The target is a DsrE/DsrF-like family protein from Sulfobacillus thermosulfidooxidans.

Target sequence: MRSALIVLSRFTSEPYSVRGILHMAREMAKHGVNVEVLALSTGIEVFRKNGEYADLFGPLLRELQGLGIRLAACTNAMKTAELTKDDMFPADLYVIGGQEVIARSRYGYQILTF

Starting antibody Fv: VH: EVQLVESGGGLVQPGKSLKLSCEASGFTFSSSNMHWVRQAPGRGLESVAYIDAKGEYKKYADAVKGRFTVSRDNAKNLLFLQMNILKSEDTAMYYCARGVASLDYWGQGTMVTVSS VL: DIQMTQSPSSLPASLGDRVTINCQASQDILKYVNWYQQKPGKAPKLLIYYASSLEDGVPSRFSGSGSGRDSSFTISSLESEDIGSYYCQQSFTERLTFGPGTKLEIK

A model of the two together, with the target as the first chain:
């Protein structure tokens, strides 16, 4: 059994690349990997409910949750972006991003940063 | 309430140009990606142009590449479609629509007729 | 470009009928299919996105399913206000493409 923390650390003008990373998370979970997706820094935009690409990401994020993938939002990133939970696709966890990376690393998660 | 109102359609001769406008209200236009979608009489729907929120990334259907240009003025909440070298097959109702992948709000359209 | 087909092209039906419209893509599109309703003289309206998710405000008699190349759209009990044309649309690629439409008429 392998565990992975996928870190979305920045928002880009290439939203289909982000969609590709989310599909990778989906495939990992389908193959028995324990997956968490953490959005921090400008990557927090991927989880924004009414964000620029919400219609591209929202349905997929919901499917990922249905597969047991945990979605984690960095509270400091939300604060910097002036976002509240009401602005967000409902994440499973609201954490300090750096603390979450450390915690998952201590539990033997492979950390994949994008 | 979300509103998209297209204008600028009309009857034009082949080879001429026309510029369509779409006025947006009731949402943050500068944060929204937009499509122009056309529907020829008795025919289906075709996305002919896409523009991202910043106006920096644009995509076109093959049939209109080199002839149509999409643009936006975020300060005025306006989306535009410049249509050059018009052909009879460009005859259609033209809609502006909001979204990237799923188009959740559409204007009522403006009719463009290209005929001798 | 991904080509989308629909069947049937025209569908006469009676009030209360269960109606199913099928859509097929020229390649695997996963669940990246949406469904739109266009009532006579009106703009299209998004009903279903990501194969099976209902847009807000859309009655529960509408549903969708599918994955891969094949998708379907169902009205569980047809009402008079459902007259119009129905379009599938793929969003797997950046260039969105629509099916040719199915015209739904009440007998």
């Amino acid at each position: 059994m392998r565990s992975a923390l996928i870190v979305l650390s920045r928002f880009t003008s290439e939203p289909y690349s982000v969609r590709g990373i989310l599909h990778m998370a989906r495939e990992m979970a389908k193959h028995g990997v324990n997956v968490e997706v953490l959005a921090l820094s400008t990557g927090i935009e991927v989880f924004r409910k009414n964000g620029e690409y919400a219609d591209l990401f929202g349905p997929l994020l919901r499917e990922l949750q249905g597969l047991g993938i945990r979605l984690a939002a960095c509270t400091n990133a939300m604060k910097t972006a002036e976002l509240t939970k009401d602005d967000m696709f409902p994440a499973d966890l609201y954490v300090i991003g750096g603390q979450e990376v450390i915690a998952r690393s201590r539990y033997g998660y492979q950390i994949l940063t994008f | 309430e979300v509103q998209l109102v297209e204008s600028g359609g009309g009857l034009v001769q082949p080879g001429k140009s026309l510029k369509l406008s779409c006025e947006a209200s009731g949402f943050t236009f500068s944060s929204s990606n937009m499509h122009w979608v056309r529907q020829a009489p008795g025919r289906g729907l075709e996305s002919v142009a896409y523009i991202d929120a910043k106006g920096e990334y644009k995509k076109y259907a093959d049939a209109v590449k080199g002839r149509f240009t999409v643009s936006r003025d975020n300060a005025k909440n306006l989306l535009f479609l410049q249509m050059n070298i018009l052909k009879s097959e460009d005859t259609a109702m033209y809609y502006c629509a909001r979204g990237v992948a799923s188009l959740d709000y559409w204007g009522q359209g403006t009719m463009v007729t290209v005929s001798s | 470009d991904i080509q989308m087909t629909q069947s049937p092209s025209s569908l006469p039906a009676s009030l209360g009928d269960r109606v199913t419209i099928n859509c097929q893509a020229s390649q695997d599109i996963l669940k990246y299919v949406n469904w739109y309703q266009q009532k006579p003289g009106k703009a299209p309206k998004l009903l279903i996105y990501y194969a099976s998710s209902l847009e807000d405000g859309v009655p529960s008699r509408f549903s969708g399913s599918g994955s891969g190349r094949d998708s379907s759209f169902t009205i569980s009990s047809l009402e008079s206000e459902d007259i119009g044309s129905y379009y599938c649309q793929q969003s797997f690629t950046e260039r969105l493409t629509f099916g040719p439409g199915t015209k739904l008429e009440i007998k």

Structures and outcomes alike are computed rather than measured, so every statement about binding is a prediction from a modeled interface.

The first trial changes H: asparagine 33 to histidine and L: tyrosine 50 to phenylalanine (H: and L: mark the sequentially numbered heavy and light chains; unprefixed residues are the target's). H:Asn33 rests against Glu52 and hydrogen-bonds to its backbone, while L:Tyr50 lies against Pro59 and Glu63, hydrogen-bonding to the latter. The pair is expected to reduce affinity sharply. The histidine adds contacts with Glu52 and Tyr53, but H:Ala53 loses its bond to Glu52. The phenylalanine reaches Leu60 yet has no hydroxyl for Glu63, a plausible but unisolated cause.

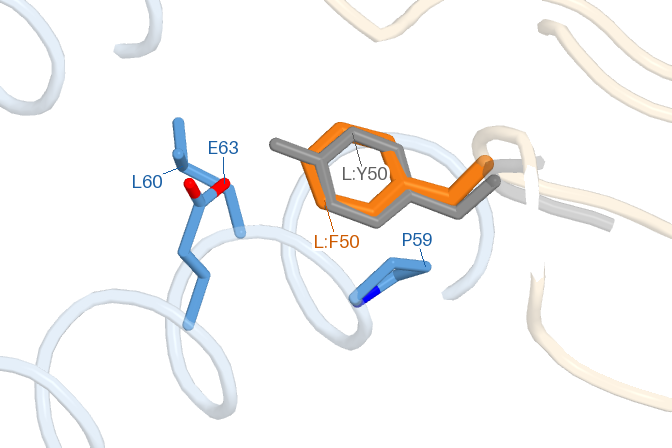
L: tyrosine 50 to phenylalanine beside Pro59, Leu60 and Glu63, with the old side chain gray, the new one orange and target residues blue. Dashes in these pictures mark polar contacts in a single prediction; the discussion ignores those that don't recur across predictions.

The second trial changes H: serine 102, whose backbone bonds to Asp55, to glutamate, and L: tyrosine 50, the partner of Pro59 and Glu63, to glutamate. A large reduction in affinity is expected. The model finds no reliable binding arrangement, perhaps because both new carboxylates would face acidic residues.

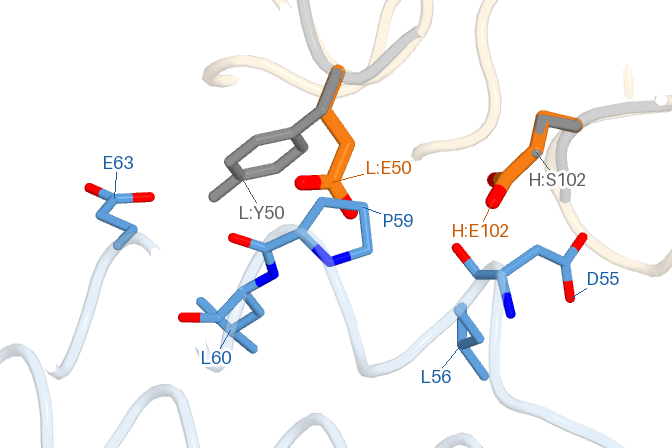
L: tyrosine 50 to glutamate and H: serine 102 to glutamate, overlaid on the earlier pose near Asp55, Pro59 and Glu63.

The third trial changes H: aspartate 52, which sits near the like charge of Glu52, to arginine. This is expected to enhance affinity and becomes the running best. H:Arg52 hydrogen-bonds to Tyr53 and the Ser13 backbone, and L:Lys31 gains a salt bridge to Glu63, although H:Asn33 and H:Ala53 lose their bonds to Glu52. Relieving repulsion while adding a long hydrogen-bond donor probably explains the gain.

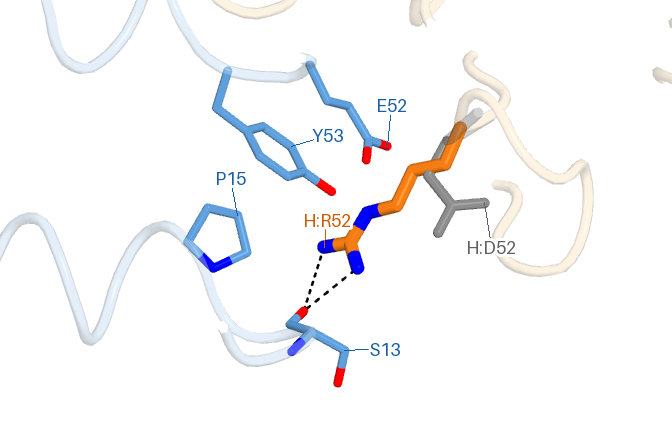
H: aspartate 52 to arginine among Ser13, Pro15, Glu52 and Tyr53.

The fourth trial changes L: tyrosine 49, a framework residue resting on Pro59, to glycine. Affinity is expected to fall, so the tyrosine stays. Glycine makes no lasting target contact, and H:Arg52 loses its bond to Tyr53. Aromatic rings sit well against proline, and that cover likely matters here.

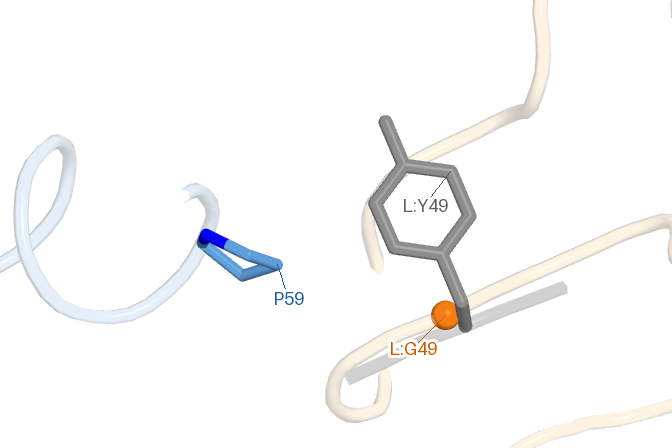
L: tyrosine 49 to glycine beside Pro59.

The fifth trial changes H: alanine 101 to asparagine and L: phenylalanine 92 to glutamate. The alanine nestles against Asp55 and Leu56, and the two residues bond through their backbones to Asp55 and Arg19, respectively. Together the changes are expected to reduce affinity. Those contacts all survive, L:Glu92 adds a salt bridge to Arg19, and H:Asn33 regains its bond to Glu52, so the contacts do not explain the loss.

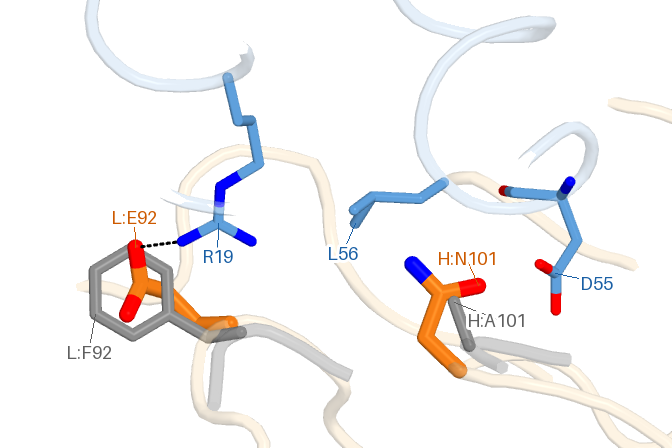
H: alanine 101 to asparagine and L: phenylalanine 92 to glutamate, with Arg19, Asp55 and Leu56.

The sixth trial changes H: tyrosine 50, which only grazes Tyr53, to isoleucine, and L: tyrosine 32, which lies against Arg19 and His23 and hydrogen-bonds to His23, to glycine. Lower affinity is expected than for the running best. Neither replacement holds a target contact, though L:Leu30 now meets His23, L:Lys31 leans on Glu63 and H:Ala53 bonds to Glu52. The better-connected L:Tyr32 seems the costlier loss, but the pairing leaves that open.

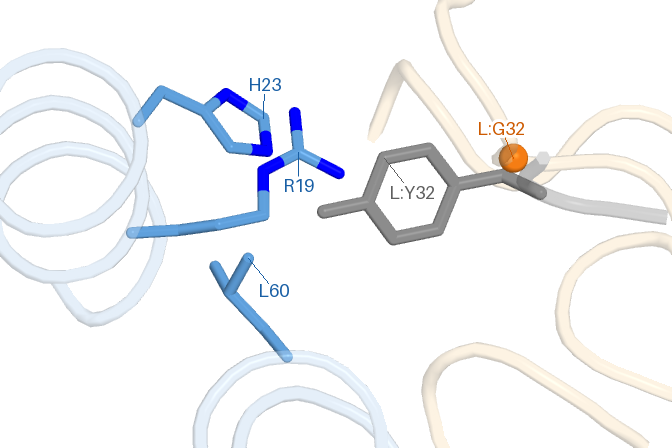
L: tyrosine 32 to glycine near Arg19, His23 and Leu60.

The seventh trial changes H: valine 100 to histidine and L: tyrosine 50 to arginine. The valine touches Tyr53 and bonds through its backbone to Asp55; the tyrosine covers Pro59, Leu60 and Glu63 and bonds to Glu63. The combination is expected to reduce affinity greatly. No dependable pose emerges. Histidine may crowd Tyr53, or arginine may be a poor substitute for a ring on this partly nonpolar helix.

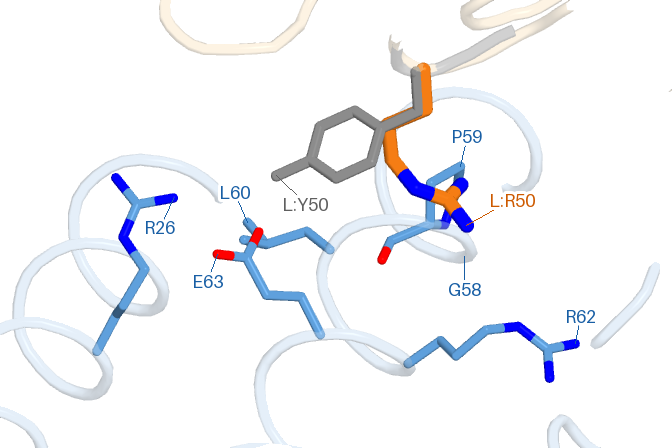
L: tyrosine 50 to arginine, overlaid on the earlier pose near Arg26, Pro59, Leu60 and Glu63.

The eighth trial changes H: alanine 53, which touches Glu52, to serine. Expected affinity is essentially unchanged, and the alanine stays. Serine hydrogen-bonds to Glu52, perhaps only replacing bonds that both groups would otherwise make with water.

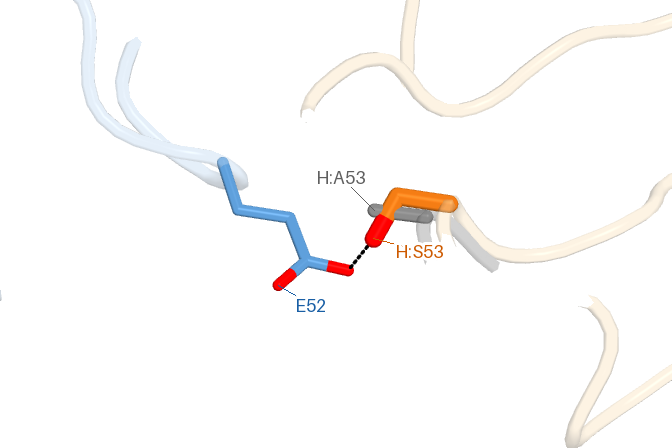
H: alanine 53 to serine beside Glu52.

The ninth trial changes H: serine 102 to arginine and L: phenylalanine 92 to tyrosine. The old residues bond through their backbones to Asp55 and Arg19, respectively. The pair is expected to enhance affinity, and both enter the running best. H:Arg102 lies against Asp55 and hydrogen-bonds to its backbone, L:Tyr92 keeps the Arg19 bond, and H:Ala53 recovers its bond to Glu52. Positive charge plausibly suits this acidic patch, though neither change can claim the gain alone.

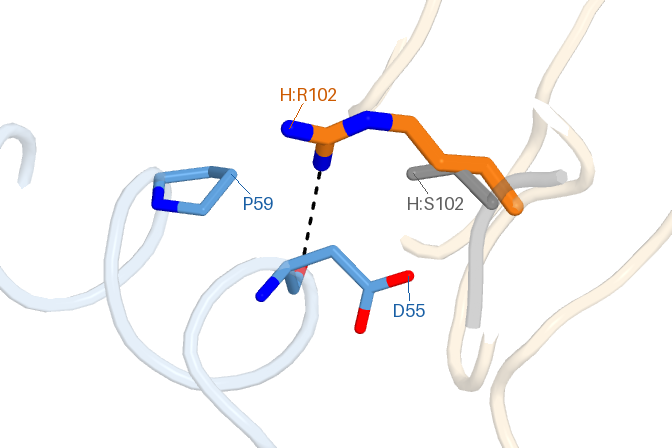
H: serine 102 to arginine near Asp55 and Pro59.

The tenth trial again changes H: alanine 53 to serine, now with the alanine both touching Glu52 and bonding to it through its backbone. Affinity is expected to hold about level, and the running best stands. A serine side-chain bond replaces those contacts, apparently an even trade, while H:Arg102 adds a backbone bond to Asp55.

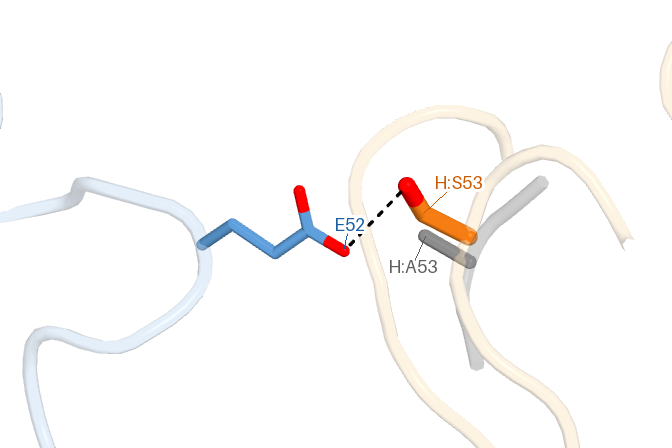
H: alanine 53 to serine next to Glu52.

The eleventh trial changes H: arginine 52, bonded to Ser13 and Tyr53, to leucine, and H: alanine 53, bonded to Glu52, to valine. A steep drop in affinity is expected. Leucine merely brushes Pro15, and valine touches Glu52 without the bond. H:Val100 leaves Tyr53 and H:Arg102 loses its bond to Asp55, although L:Ser91 gains one to Arg19. Two nonpolar side chains probably cannot sustain this polar network.

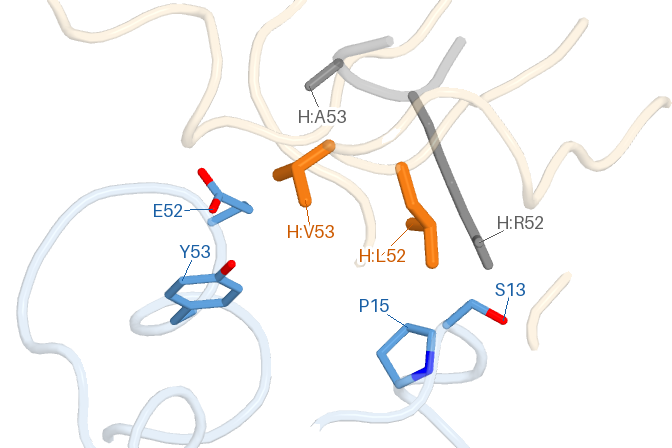
H: arginine 52 to leucine and H: alanine 53 to valine, with Ser13, Pro15, Glu52 and Tyr53.

The twelfth trial changes L: lysine 31, which forms a salt bridge with Glu63, to serine. Little difference in affinity is expected, and the lysine is kept. Serine has no persistent target contact, which suggests that the bridge contributes little.

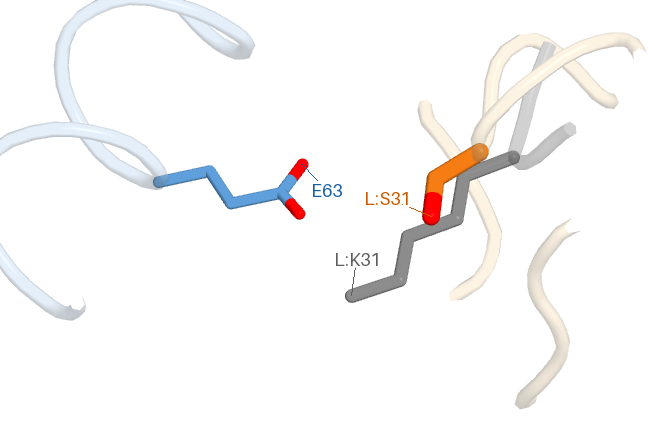
L: lysine 31 to serine near Glu63.

The thirteenth trial changes H: alanine 53, with its contact and backbone bond to Glu52, to phenylalanine. This is expected to reduce affinity severely. The ring touches Glu52, but the bond disappears and L:Tyr50 no longer rests on Glu63. H:Arg102 gains a backbone bond to Asp55, and H:Glu56 moves away from the like charge of Glu52. Since serine is tolerated, bulk probably shifts the binder's seating.

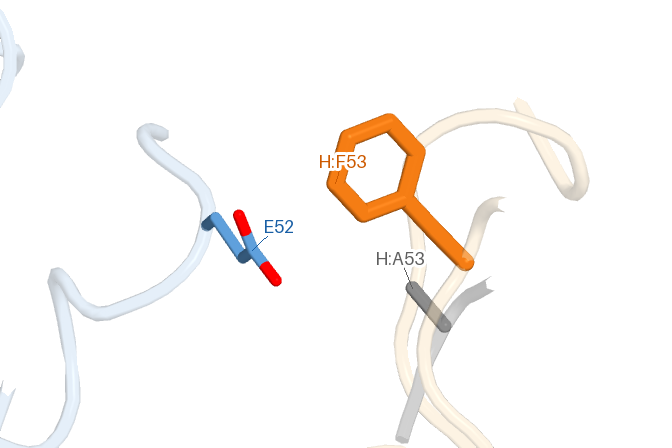
H: alanine 53 to phenylalanine beside Glu52.

The fourteenth trial changes H: asparagine 33, which now simply rests on Glu52, to histidine. Expected affinity stays about the same, so asparagine remains. Histidine bonds to Glu52 and touches Tyr53, but H:Arg52 loses its Tyr53 bond and H:Ala53 loses Glu52, seemingly canceling the gain. This points toward L:Phe50 as the liability in the first trial, although the background differs.

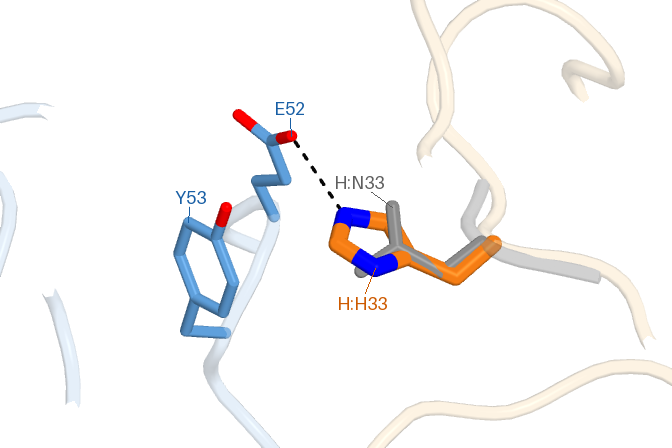
H: asparagine 33 to histidine with Glu52 and Tyr53.

The fifteenth trial changes L: glutamate 94, which lies against Tyr16, to phenylalanine. Affinity is expected to fall a long way. The ring contacts Pro15 and Tyr16, L:Tyr92 settles against Arg19 and H:Arg102 adds a bond to Asp55, but H:Ala53 loses Glu52 entirely. The ring may displace the heavy chain, though the contacts hardly account for so large a loss.

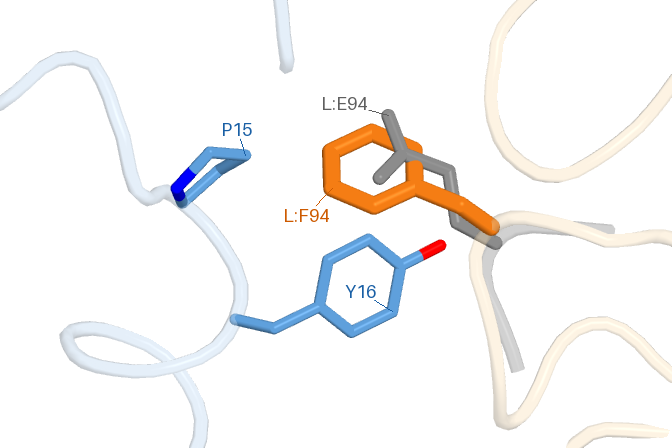
L: glutamate 94 to phenylalanine beside Pro15 and Tyr16.

The best design overall comes from the ninth trial and carries H: aspartate 52 to arginine, H: serine 102 to arginine and L: phenylalanine 92 to tyrosine. Its modeled interface is confident, and it is expected to have much higher affinity than the starting design.

Final sequence: VH: EVQLVESGGGLVQPGKSLKLSCEASGFTFSSSNMHWVRQAPGRGLESVAYIRAKGEYKKYADAVKGRFTVSRDNAKNLLFLQMNILKSEDTAMYYCARGVARLDYWGQGTMVTVSS VL: DIQMTQSPSSLPASLGDRVTINCQASQDILKYVNWYQQKPGKAPKLLIYYASSLEDGVPSRFSGSGSGRDSSFTISSLESEDIGSYYCQQSYTERLTFGPGTKLEIK

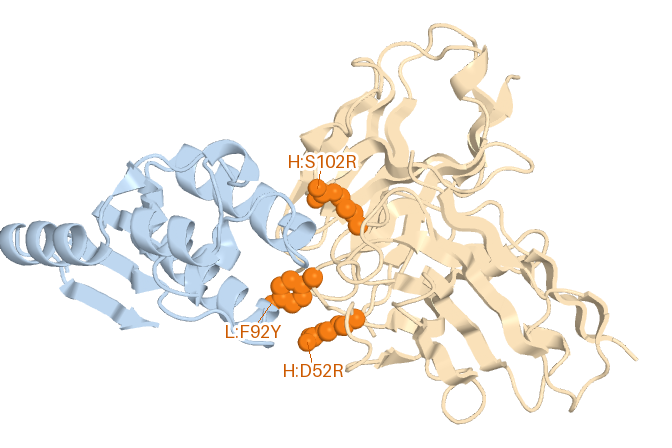
The final complex, with the target pale blue, the binder pale orange and side chains that differ from the start as orange spheres.

Against this target, the predictions favor positive, hydrogen-bonding side chains around the acidic Glu52 to Asp55 stretch. H:Arg52, reaching Ser13 and Tyr53, has the clearest support; H:Arg102 is supported only together with L:Tyr92. H:53 does best small, as alanine or serine, and H:Val100 and H:Ala101 supply backbone bonds to Asp55.

On the helices, the predictions favor tyrosines: L:Tyr49 on Pro59 and, on evidence from paired changes, L:Tyr50 on Pro59 and Glu63 and L:Tyr32 on Arg19 and His23. L:94 fares better as glutamate than as phenylalanine, while H:33 tolerates histidine and L:31 tolerates serine. The predictions argue against acids facing the target's acids, bulk at H:53, removing the light-chain tyrosines, and assuming that an extra hydrogen bond or salt bridge will raise affinity.